A binder at this site faces a mixed surface: acidic side chains, histidines and exposed backbone need polar partners, while the hydrophobic patches between them need cover. The target is a PAAR domain-containing protein from Pseudomonas, and the binder is an antibody Fv. None of these binders has been made or tested; all structures and binding effects are predictions.

Target sequence: MLPLVRVGDSMSPFGGEVLEGHYEAFGQPVACVGDQARCELHGLTHIAEGTSVAIMDGKLVALHGHECDCGCTLVSSLAASFMVVAP

Starting design: VH: QVQLVQSGAEVKKPGASVKVSCKGSGYTFTKNIIHWVRQAPGQRLEWIGEIVPRYLSTYYNQKFKGRVTLTVDISASTAYMELSSLRSEDTAVYYCARRLLRPDEPSYFDVWGQGTLVTVSS VL: DVVMTQSPLSLPVTPGEPASISCRSSQSLGSRYGASFVNWYLQKPGQSPQLLIYGASNRFSGVPDRFSGSGSGTDFTLKISRVEAEDVGVYYCMQIWDYTPTFGQGTKVEIK

Modelled complex:
Amino acid sequence: MLPLVRVGDSMSPFGGEVLEGHYEAFGQPVACVGDQARCELHGLTHIAEGTSVAIMDGKLVALHGHECDCGCTLVSSLAASFMVVAP
Amino acid sequence: QVQLVQSGAEVKKPGASVKVSCKGSGYTFTKNIIHWVRQAPGQRLEWIGEIVPRYLSTYYNQKFKGRVTLTVDISASTAYMELSSLRSEDTAVYYCARRLLRPDEPSYFDVWGQGTLVTVSS
Amino acid sequence: DVVMTQSPLSLPVTPGEPASISCRSSQSLGSRYGASFVNWYLQKPGQSPQLLIYGASNRFSGVPDRFSGSGSGTDFTLKISRVEAEDVGVYYCMQIWDYTPTFGQGTKVEIK
């Protein structure tokens, strides 16, 4: 079970920030596949991975550890929080 | 072997539209980003926008105020830039360029099309 | 938008002599990995731009070692240690940190 990623969340390993999202969860827009992020090494990039069990605006919701096109991974700020994942 | 080949020169009247094509070859079209840049005579290079073929996401320079539309035909490995409500100051060479993203190194535009001259004259 | 300002705008050179081109951004292009968002292009007469330097200081494949780049923060420099006749054209710096990539005005290098 992995937490969802939102605007303002960071990236690994070089640092970065999620820039786009949809609706809100706990006060920040939820990041999805195709949403823009900025990697501190690569610059502007896009989220490449998401879960098929959670969709917003027709886009797969991104989770902690999901990749961007630059190969960097997303880091959720929602520590022990949960994401409901239906099989 | 990687190439971007653009459509030929165009002459247009003010108020018309132009659609420039950019066909990519020698790489996986959906894995890279296509940017559009123009250069008016004697002027600096000016970024128009980008399209991400994998997600069909588009981002535009606000200077063009909704006059530009970027599209792709993935099956033809071709990007298109359409500029509407043409003005004389839109006379320029229009380029497409591929932005390359690689792990562990900065990104850059590595391949440019040959350019398409668009002339807007009354 | 981030404004990129080049100096000089015109640079007549004698072959074999060094050349230096300055580029300044209107704001920091901050990354803890240095100036990874500044690229340098050469546009030879009648040609498309070609990449010379990426990430402020990395020579692109096939670019002669007489070309070098440096800088960080807001100040960037392209140097040509010994200018050759084939180096004539307009040199542009470019930033890709911001939402809108921007280019400098260009520096026209000519043989005098």

HC and LC mark the binder's heavy and light chains, each numbered sequentially. Residues without a chain label belong to the target.

## Trial 1

Is predicted binding tighter or looser after LC R32T and LC S36D? Neither, really. LC R32 only grazes E40, whereas threonine hydrogen-bonds to it. LC position 36 makes no lasting contact either way. The new bonds bring no clear benefit, so the starting design stays.

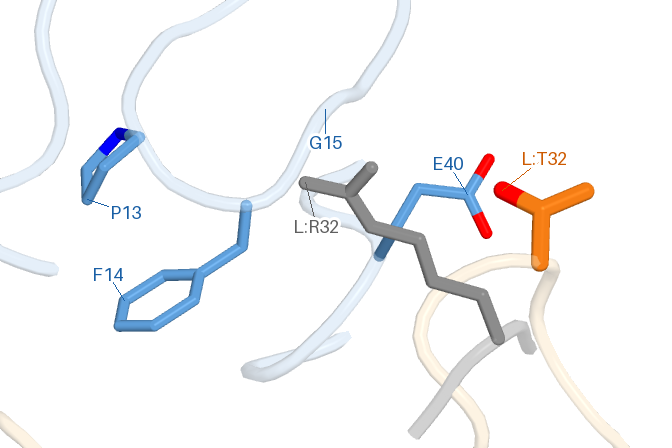
LC R32T near F14 and E40, with the old side chain gray, the new one orange and target residues blue. Dashes in these pictures mark polar contacts in a single prediction; the discussion ignores those that don't recur across predictions.

## Trial 2

Are HC E50L and HC Y59K predicted to improve on the starting design? No, they are a step backward. HC Y59 hydrogen-bonds to E20 and rests against Q36 and H46, while HC E50 brushes H46. The variant has no reliable pose, so lost aromatic packing is only a possible cause.

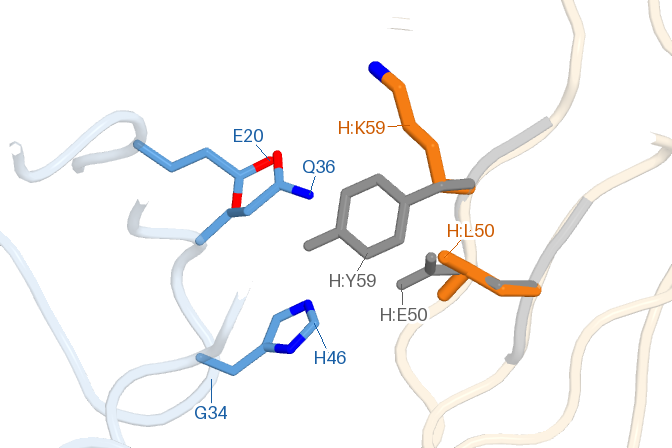
HC E50L and HC Y59K, overlaid on the earlier pose, near E20, Q36 and H46.

## Trial 3

Do HC V52L and LC F37S strengthen the modelled hold on the target? No, it stays roughly where it was. HC position 52 trades H46 for D69, and serine gives up the LC F37 ring's contact with the E40–G43 loop. New hydrogen bonds from LC S36 to that loop's backbone may compensate.

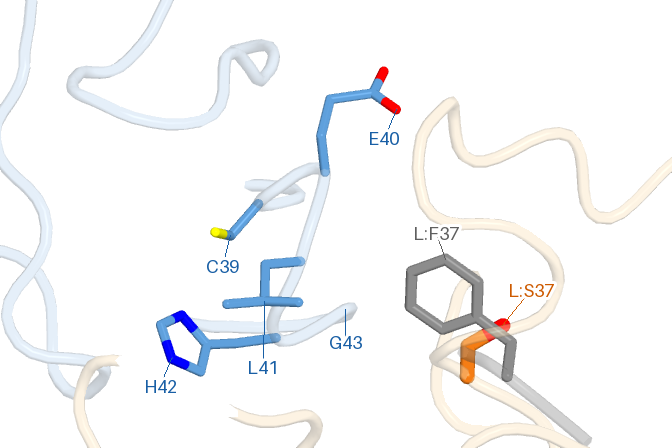
LC F37S beside E40, L41, H42 and G43.

## Trial 4

Tighter or looser binding after HC L101I and LC D98P? Looser, by prediction. Both original residues make only glancing contacts, HC L101 around T45 and C70, and LC D98 with R38 and L44. With no dependable pose for the variant, the contacts do not explain the loss.

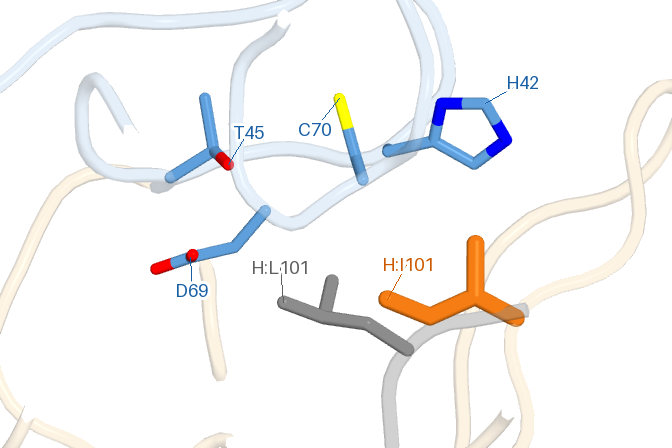
HC L101I near H42, T45, D69 and C70.

## Trial 5

Do HC Y59R and HC D104G strengthen predicted binding? Yes, and both carry forward. Arginine hydrogen-bonds to Q36, giving up tyrosine's contacts with E20 and H46, which now bond to LC Y99 and HC E50, respectively.

In CDR-H3, glycine replaces a loosely engaged aspartate and bonds to H42 through its backbone, while HC R102 and HC S107 lose their bonds there. Both replacements make the binder more positive, which may suit this site's acidic residues.

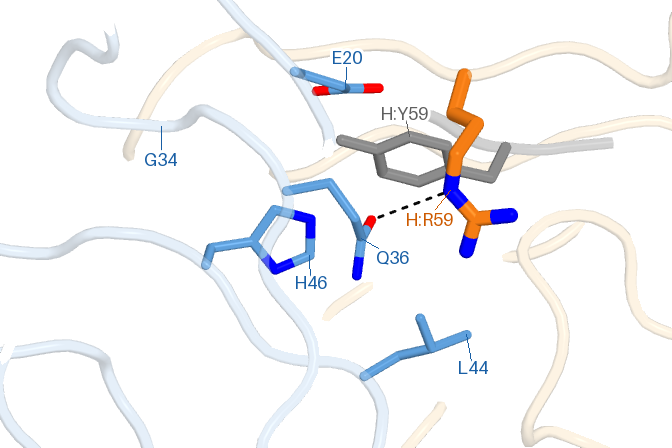
HC Y59R near E20, Q36 and H46.

## Trial 6

Is a variant with HC Y55E and LC S31R expected to beat the best design so far? No, it is a large step backward. HC Y55 lies across V33, G34, H46 and A48 and hydrogen-bonds to D69, while LC S31 bonds to the E40 backbone. No trustworthy pose emerges. Glutamate plausibly sacrifices packing and repels D69, and arginine may crowd the serine's space.

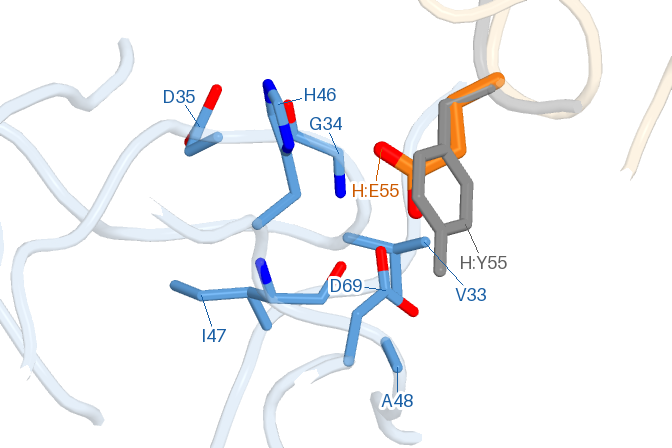
HC Y55E, overlaid on the earlier pose, near V33, H46, A48 and D69.

## Trial 7

Is computed binding tighter or looser after HC R99Q and LC F37Y? Much looser. Beforehand, HC R99 bonds to the L44 backbone and LC F37 covers L41, H42 and G43. The variant cannot be placed with confidence. Glutamine may fall short of L44, or the added hydroxyl may fit poorly against the loop.

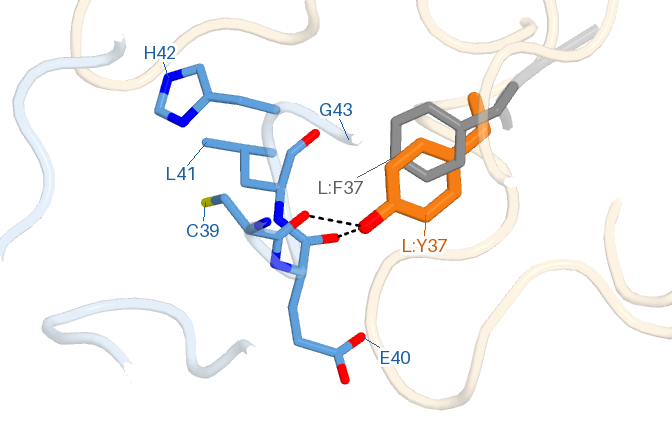
LC F37Y beside L41, H42 and G43.

## Trial 8

Are HC R99Q and LC Y33E a predicted improvement? No, a step backward. Glutamine loses arginine's bond to the L44 backbone. LC E33 keeps tyrosine's contacts with F14 and E40 but sets one acid beside another. Either could hurt, although two setbacks involving HC R99Q cast suspicion on that replacement.

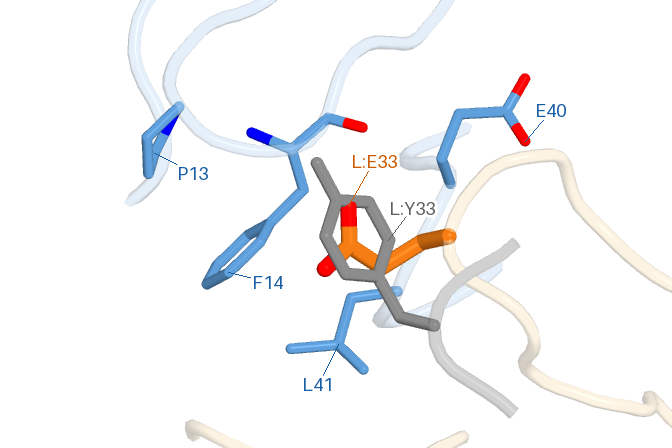
LC Y33E near F14 and E40.

## Trial 9

Do LC G30T and LC Y33V strengthen the modelled grip? Yes, and both join the best design so far. Valine keeps F14 and E40 and adds L41, while LC R32 engages E40 and LC A35 meets L41. A compact hydrophobic residue may let CDR-L1 settle closer. LC position 30 has no stable contact before or after, but could influence loop shape.

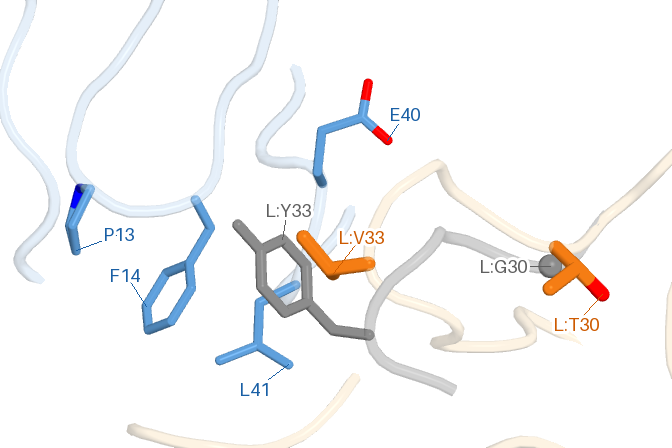
LC G30T and LC Y33V with F14, E40 and L41.

## Trial 10

Tighter or looser after HC V52A and HC S107Y? Neither, in the prediction, so the pair is left behind. Alanine largely gives up valine's contact with H46, while tyrosine reaches L44 where serine only skims H42. HC G104 also moves its backbone bond from H42 to C70. The gains and losses may cancel.

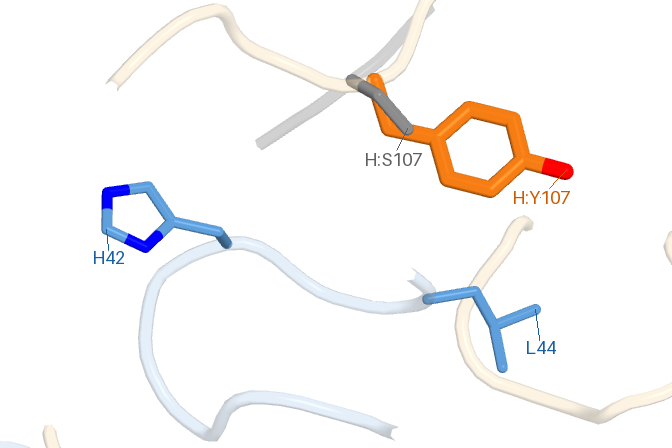
HC S107Y near H42 and L44.

## Trial 11

Are LC R32K and LC F37H expected to improve on the best design so far? No, they come out roughly equal and are not kept. Lysine preserves arginine's contacts with E40, including a backbone bond that needs no particular side chain. Histidine covers less of the loop than phenylalanine, but retains H42 and bonds to the E40 backbone, perhaps an even trade.

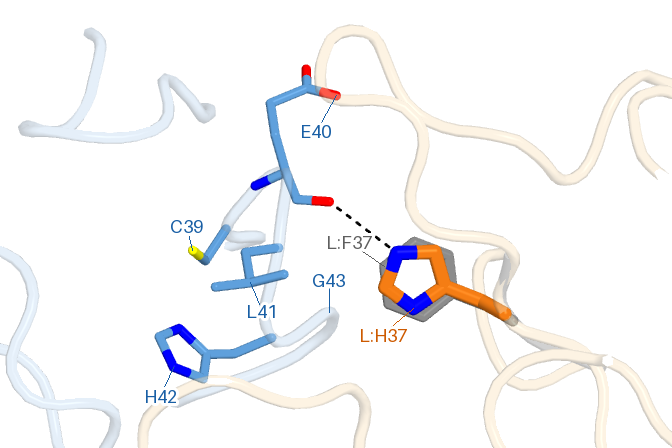
LC F37H beside E40, L41 and H42.

## Trial 12

Do HC R54K and HC R59Y strengthen predicted binding? No, it gets much weaker. The pose shifts, and the salt bridge from HC position 54 moves from D69 to E67. Tyrosine meets H46 and D69 in place of arginine's partner, Q36. HC E50 loses H46 and ends up near D69, where like charges probably repel.

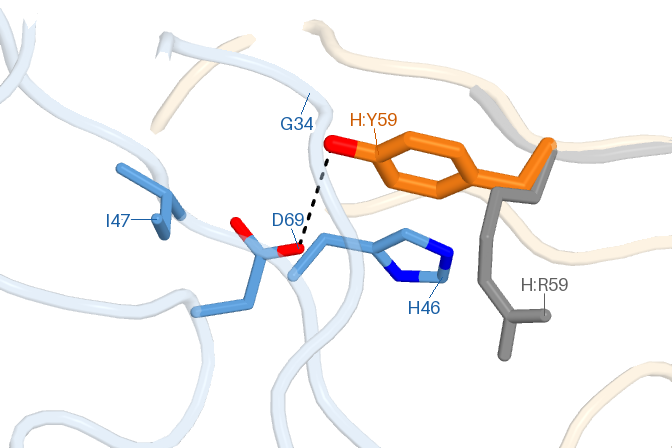
HC R59Y near H46 and D69, with the old binder overlaid on the new pose.

## Trial 13

Is modelled binding tighter or looser after HC I33P and LC Y99E? Tighter, and both are kept. Proline, like isoleucine, only brushes H46. LC position 99 gives up its hydrogen bond to E20 and lies against L19. In this design HC R59 forms a salt bridge with E20, so freeing that acid may help, though proline could also contribute by stiffening CDR-H1.

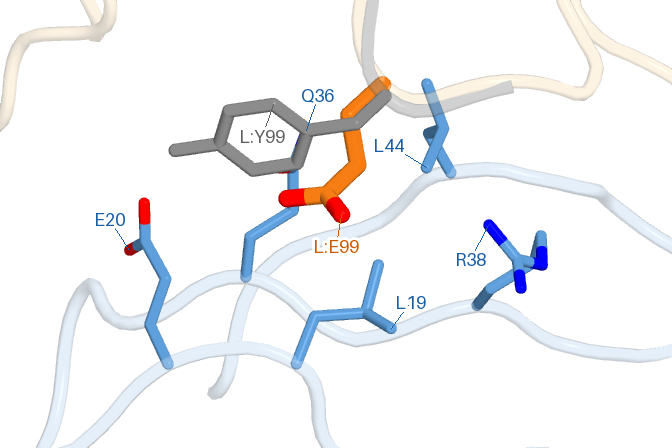
LC Y99E near L19, E20 and R38.

## Trial 14

Are HC L101H and HC S107T predicted to be an improvement? No, roughly equal, so the best design so far stands. Histidine keeps leucine's contact with T45, swaps C70 for H42 and bonds to the L44 backbone. Threonine turns a faint contact with H42 into a bond between backbones. The cost of shedding water may offset these additions.

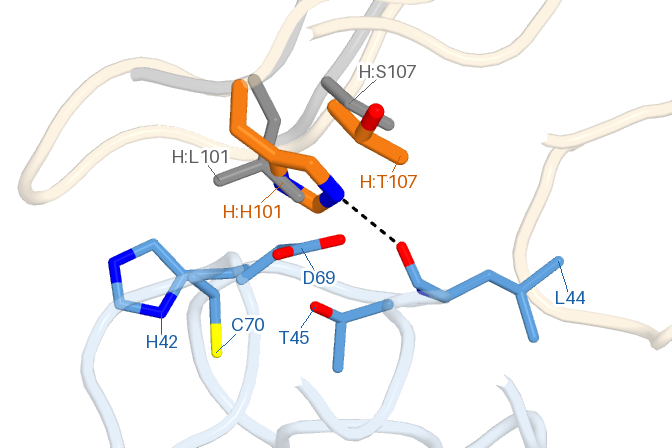
HC L101H and HC S107T near H42, L44, T45 and C70.

## Trial 15

Do HC R59K and HC G104K strengthen the computed hold? No, it weakens. HC K59 still touches Q36 but loses arginine's salt bridge to E20 and hydrogen bond to H46, suggesting that charge alone cannot replace the branched guanidinium group. HC K104 loses glycine's backbone bond to H42, and HC E50 no longer bonds to H46.

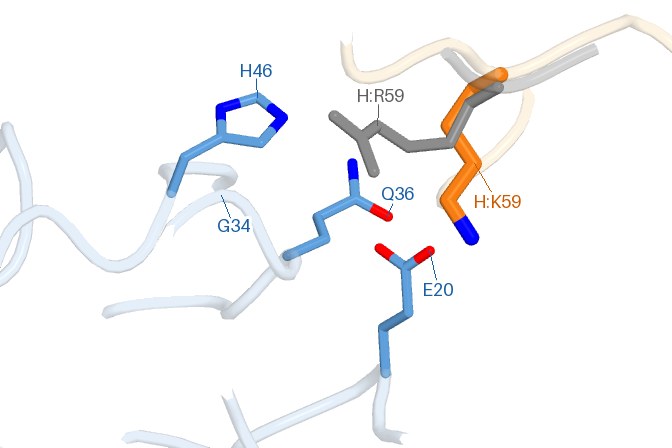
HC R59K near E20, Q36 and H46.

## Trial 16

Tighter or looser after HC R59K and LC F37G? Looser, by prediction. Lysine again keeps only Q36, and glycine leaves the ring's place against L41, H42 and G43. Since losing that ring is tolerated in trial 3, lysine is the likelier cause, although neither replacement is tried alone.

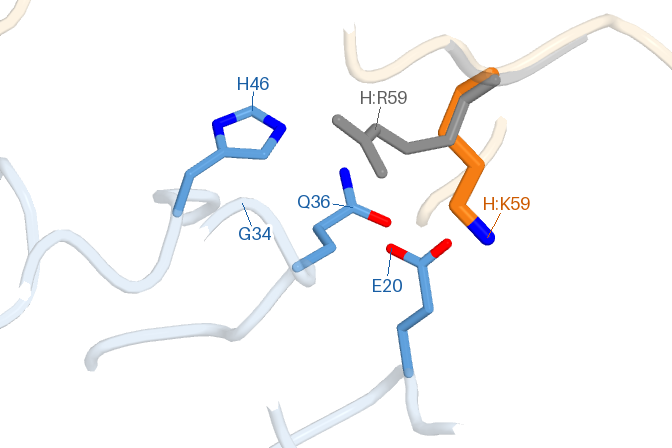
HC R59K with E20, G34, Q36 and H46.

## What the target wants

The best design overall comes from trial 13 and is predicted to bind far better than the start, with a confidently modelled interface. It carries HC I33P, HC Y59R, HC D104G, LC G30T, LC Y33V and LC Y99E.

Final design: VH: QVQLVQSGAEVKKPGASVKVSCKGSGYTFTKNPIHWVRQAPGQRLEWIGEIVPRYLSTRYNQKFKGRVTLTVDISASTAYMELSSLRSEDTAVYYCARRLLRPGEPSYFDVWGQGTLVTVSS VL: DVVMTQSPLSLPVTPGEPASISCRSSQSLTSRVGASFVNWYLQKPGQSPQLLIYGASNRFSGVPDRFSGSGSGTDFTLKISRVEAEDVGVYYCMQIWDETPTFGQGTKVEIK

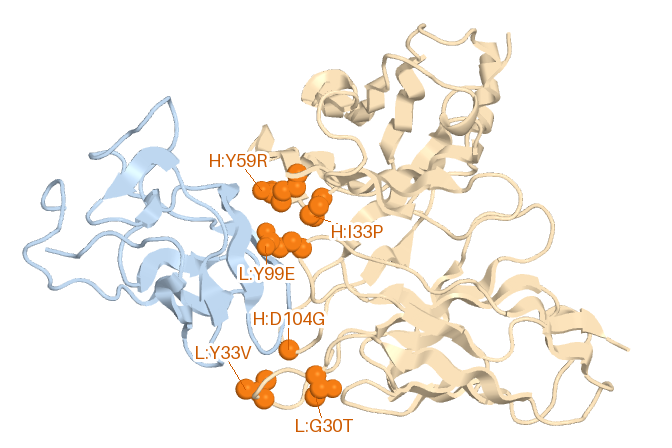
The final complex, with the target pale blue, the binder pale orange and side chains that differ from the start as orange spheres.

Because the replacements come in pairs, preferences at single positions are inferences. In CDR-H2, the predictions favor arginine at HC 59 to span E20, Q36 and H46, and tyrosine at HC 55 to cover V33 and A48 while bonding to D69. HC E50 supplies another polar partner for H46.

Around the E40–G43 loop, they favor glycine at HC 104, a small polar residue at LC 31, a compact hydrophobic one at LC 33, and phenylalanine at LC 37, where histidine or serine also appears tolerable. Nearby, LC W97 holds R38 and LC E99 rests against L19.

The predictions argue against acids at HC 55 or LC 33, lysine at HC 59, and giving up the arginines at HC 54 or HC 99. Extra hydrogen bonds alone do not reliably improve predicted binding.